The target is a DUF1617 family protein from Vagococcus. The site is a largely helical surface where acidic side chains surround a hydrophobic patch, with a loop running along one edge.

Target sequence: MKISLKNSDLAPIVNLLNKTTAKGRAARAISRFHKIMMAKLSQFQEDEIDTFKEHCVLDENGEVIVSEGGTVTFLDGQTEAGVKAHNELKEEDNVIDLTEFKPFIEFLMNALENSESELNINEMDTLDNLLTKLEELRKEDK

The starting binder is a nanobody: DVQLQASGGGSVQAGGSLRLSCVASQNVFGGGLVGWYRQVPGSQRERVALIRREKEYYAGSVEGRFTISRDNAKNSIYLQMNNLKPEDSAVYYCRALNGSIYWGQGTQVTVSS

Every structure here, and every gain, loss or tie, is estimated by computation rather than measured. Numbering is sequential along each chain, not by an antibody scheme. Binder residues discussed are numbered 101 or lower, and target residues 109 or higher.

## Variant 1

What does L33K + R52Q do to the starting design?

It is predicted to be strongly deleterious. In the start, L33 in CDR1 rests against target M124, L127 and D128. R52 in CDR2 hydrogen-bonds to the loop backbone at S115 and S117 while lying against L119, M124 and L127. The variant has no reliable pose, but lysine plausibly brings charge into a greasy patch, and glutamine may lack arginine's reach.

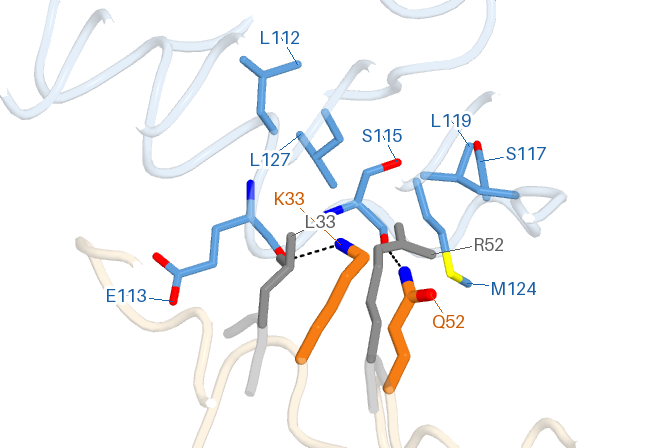
R52Q and L33K, with old side chains gray, new ones orange and target residues, including S115, S117 and M124, blue. Here and below, any dashes link polar atoms that lie close in one sampled model; the text follows the consensus of the predictions, so the two can differ.

## Variant 2

How does R52I + K55L + G99Y compare with the start?

It is a far poorer predicted binder, with no dependable placement. Isoleucine cannot make R52's side-chain hydrogen bonds, and tyrosine may crowd CDR3, where the G99 backbone bonds to target E113 and R138. K55 only grazes L119 beforehand, though no swap can be blamed individually.

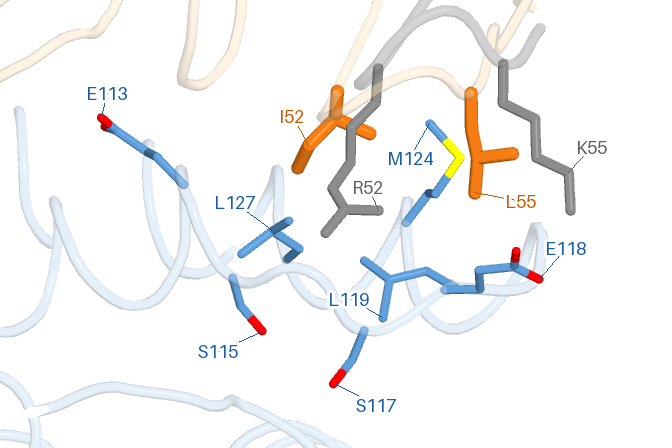
R52I and K55L beside target S115, S117, E118 and L119.

## Variant 3

What happens with L33P alone?

It underperforms the start in silico. Proline keeps target M124 but loses L127 and D128. In CDR3, S100 also loses its hydrogen bond to E135 and I101 its contact with T132, suggesting that the rigid ring alters how this binder sits.

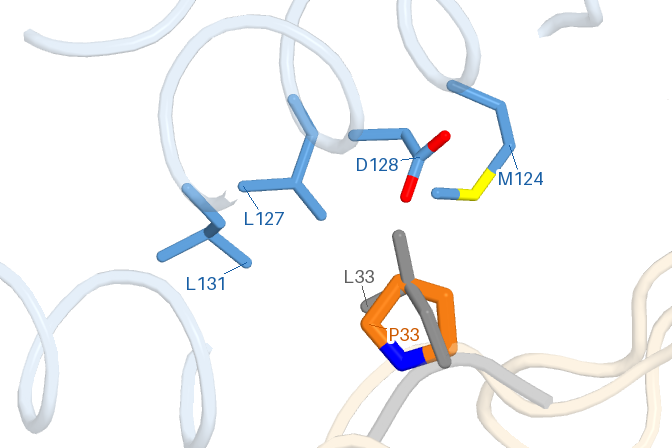
L33P with target M124, L127, D128 and L131.

## Variant 4

How does the start respond to G31N + L97F + I101M?

The combination is predicted to be beneficial and becomes the working design. In CDR3, L97 contacts target E113 and L131, whereas F97 contacts M109 and L131, a hydrophobic pair that may suit an aromatic ring. M101 keeps isoleucine's contacts with T132 and E135, and position 31 has no stable partner either way. The gain comes despite losing S100's bond to E135, and cannot be assigned to one swap.

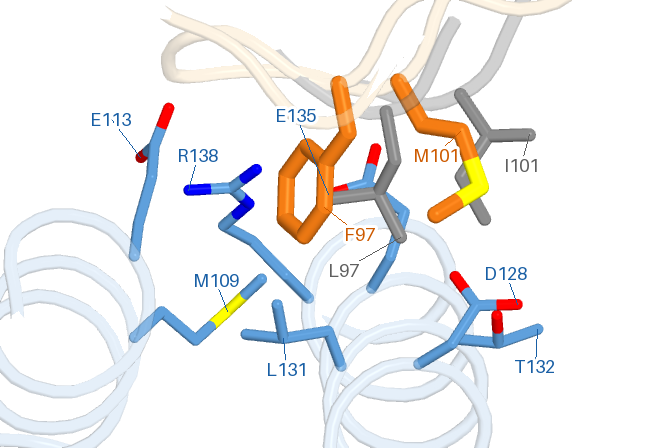
L97F and I101M near target M109, L131, T132 and E135.

## Variant 5

What follows from adding G99D?

The swap is predicted to be deleterious. The binder backbone keeps its hydrogen bond to target E113 but loses the one to R138. The new carboxylate also lies close to that of E113, so repulsion is a likely cause.

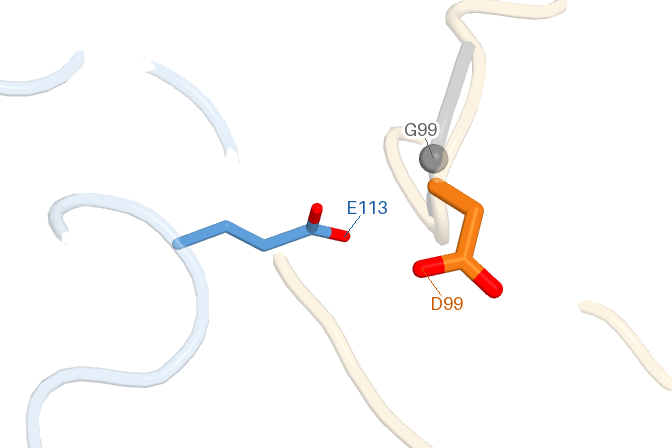
G99D next to target E113.

## Variant 6

How does L50H + R95K fare?

It underperforms the working design by a wide margin in silico. H50 in CDR2 settles against target M124, which leucine only brushes here, and K95 in CDR3 retains arginine's salt bridge to D128. These contacts do not explain the loss.

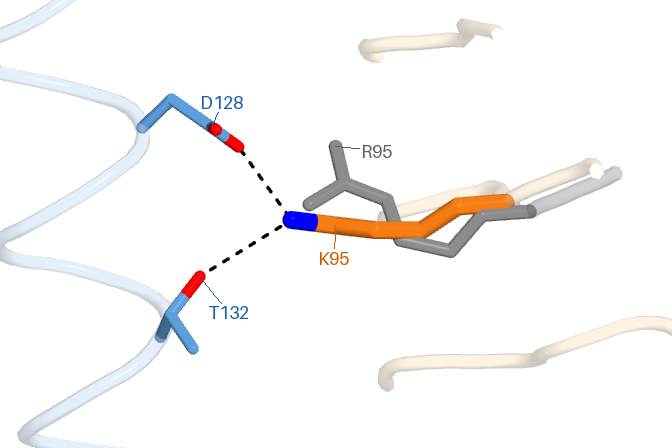
R95K with target D128 and T132.

## Variant 7

What is the effect of L33F + R52V + S100H?

The result is a poorer predicted binder. Position 33 trades target M124 for L127, D128 and L131, and position 100 stays peripheral. V52 touches only M124, giving up arginine's bonds to S115 and S117 and its packing against L119 and L127. Binder R53 leaves E116 and bonds to the backbone of L112 and S117, while K55 pairs with E118. These new links may only partly replace R52's grip.

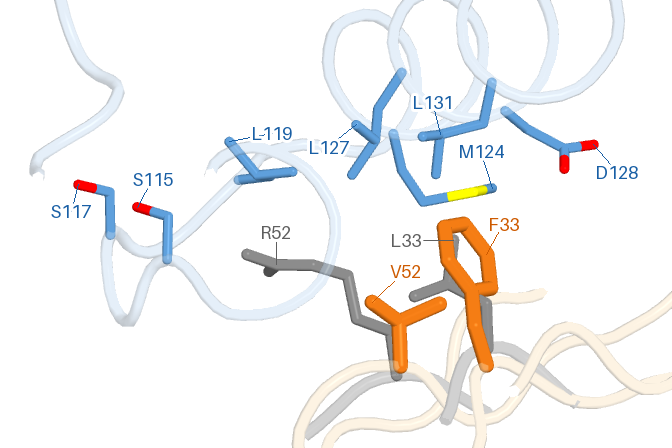
R52V and L33F among target S115, S117, M124, L127 and L131.

## Variant 8

Where does L50I + N98K stand?

It outperforms the working design in silico, and both swaps are carried forward. I50 packs against target M124, where leucine makes only glancing contact, so its branching may fit the methionine better. Position 98 in CDR3 merely skims E113 before and after, although lysine could add attraction to this acidic surface. Either swap may be responsible.

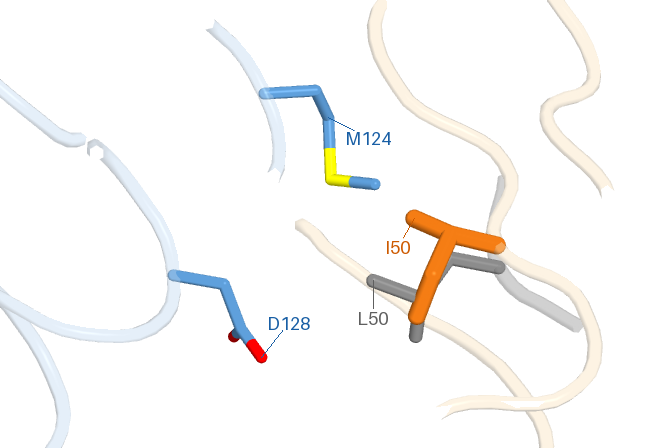
L50I beside target M124 and D128.

## Variant 9

What comes of R52A + R53H + F97G?

This set is predicted to be severely deleterious, and no trustworthy pose emerges. Alanine removes R52's loop-binding side chain, histidine replaces the arginine lying against target E116, and glycine deletes the ring that now meets M109, E113 and L131. Weakening CDR2 and CDR3 together probably leaves too little to hold the binder in place.

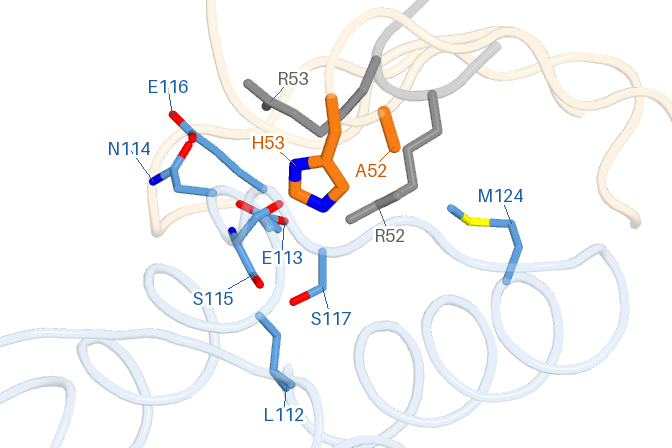
R52A and R53H by target S115, E116 and S117.

## Variant 10

What does L33P do in the current working design?

Here it gives a better predicted binder and is kept. L33 by now only grazes target D128 and L131, whereas proline nestles against L127, D128 and L131, although binder F97 loses M109. The same swap is unfavorable in the start, so the swaps adopted since then presumably position CDR1 where the compact ring fits.

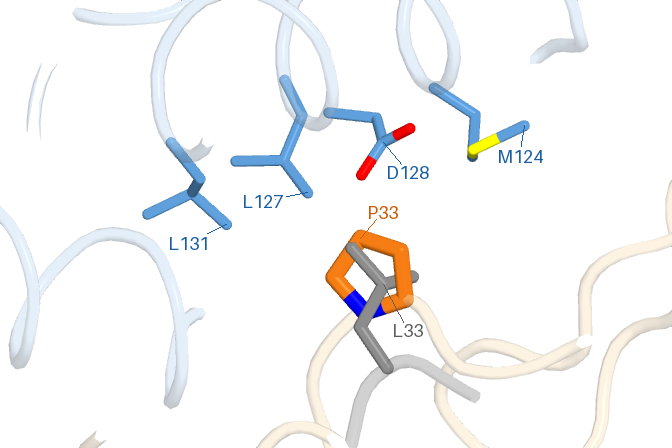
L33P shown against target M124, L127, D128 and L131.

## Variant 11

How is G99N received?

It is predicted to be neutral, and glycine stays. The binder's backbone bonds to target E113 and R138 both persist. Asparagine resembles aspartate in size but is uncharged, which supports charge as the trouble with G99D, though the backgrounds differ.

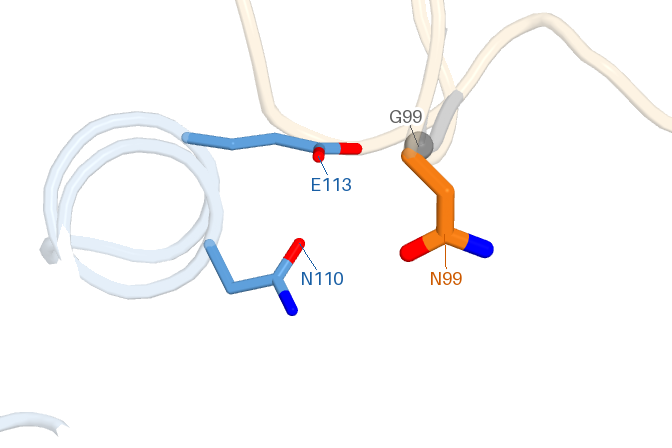
G99N near target N110 and E113.

## Variant 12

What does I50R bring?

It yields a much poorer predicted binder. Arginine still contacts target M124 and adds a salt bridge to D128, but binder P33 loses D128 and L131, and K55 loses a hydrogen bond to the L119 backbone. D128 already pairs with binder R47 and R95, so another long cation may displace good packing for little return.

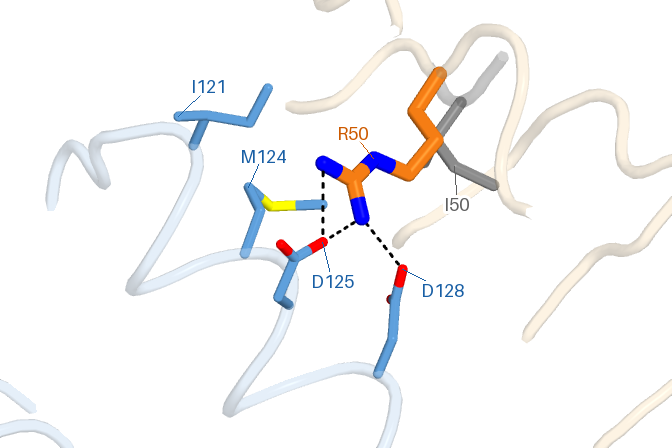
I50R with target I121, M124, D125 and D128.

## Variant 13

How does N31Y + Y58K + S100A perform?

It underperforms in silico. Position 31 still only brushes target E113 and N114, as position 58 does I121. Alanine removes the hydrogen bond that S100 now makes to R138, and G99's backbone bond to R138 disappears too. Releasing that arginine may outweigh F97's regained contact with M109, though the swaps are not separated.

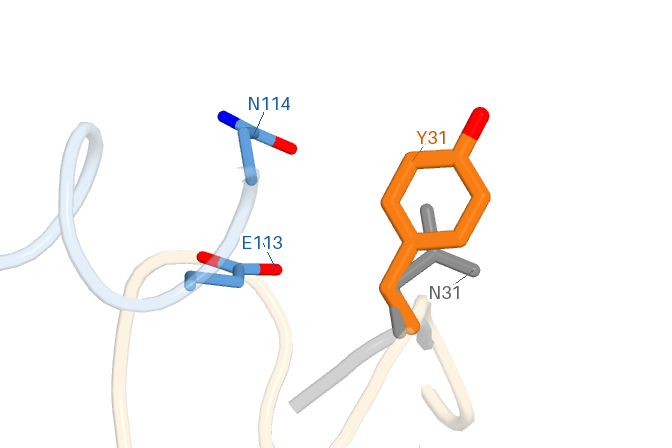
N31Y beside target E113 and N114.

## Variant 14

What results from P33L + Y58M + S100R?

The trio is predicted to be highly deleterious. L33 touches target M124 in place of proline's L127, D128 and L131. R100 replaces a hydrogen bond to R138 with a nearby like charge, and M58 loses tyrosine's faint contact with I121. Lost packing and repulsion probably combine, even though binder F97 recovers M109.

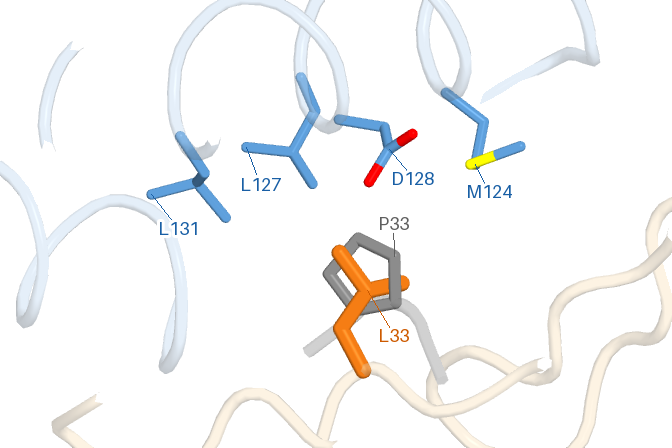
P33L among target M124, L127, D128 and L131.

## Variant 15

What is the outcome of Y57S?

It makes a poorer predicted binder. Y57 in CDR2 bonds to the target's L119 backbone and covers N120, I121 and M124, while serine offers only a hydrogen bond to D125. Binder R47 and R52 also lose packing against D128 and L127, respectively. New contacts from I50 to D128 and from R53 to the N114 and S115 backbone apparently cannot make up for the ring.

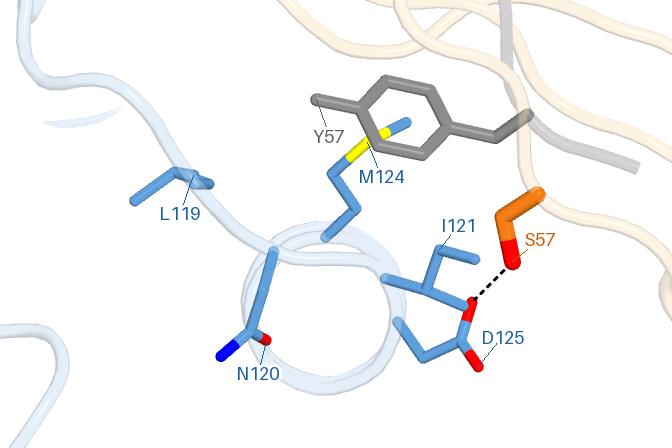
Y57S with target L119, N120, I121, M124 and D125.

## What the target wants

The best design overall carries G31N + L33P + L50I + L97F + N98K + I101M. It is a far better predicted binder than the start, with a confidently modelled interface.

Its sequence: DVQLQASGGGSVQAGGSLRLSCVASQNVFGNGPVGWYRQVPGSQRERVAIIRREKEYYAGSVEGRFTISRDNAKNSIYLQMNNLKPEDSAVYYCRAFKGSMYWGQGTQVTVSS

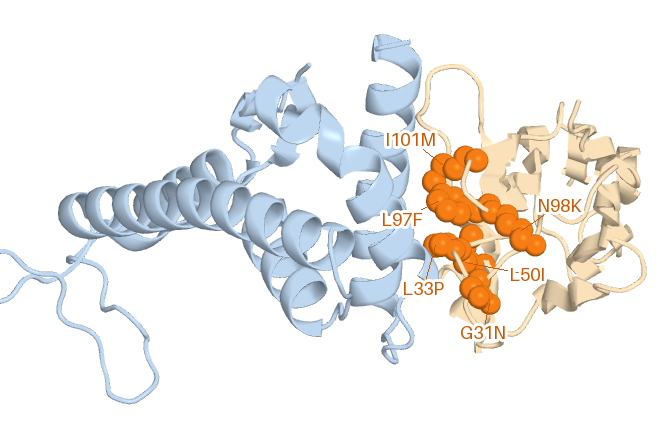
The final complex, with the target pale blue, the binder pale orange and side chains that differ from the start as orange spheres.

Along the target loop, the predictions favor side chains that both pack and hydrogen-bond to backbone: arginine at binder position 52 and tyrosine at 57, supported by K55 pairing with E118. Every variant lacking R52 does worse, though each also carries other swaps.

On the helical surface they favor fitted hydrophobic residues: I50 on target M124, and P33, F97 and M101 around L131. Proline helps only in the later background, and the other three arrive in combinations. Target D128 is held by binder Y37, R47 and R95, with R47 also reaching D125 and N129, although Y37 and R47 are never varied. At the edge, the backbone of a small uncharged residue at 99 bonds to E113 and R138, and S100 adds a bond to R138.

The predictions disfavor an acid at 99, arginine at 50 and serine in place of the ring at 57. With less certainty about individual causes, they also argue against lysine at 33, arginine or alanine at 100, glycine at 97, and the pairing of H50 with K95.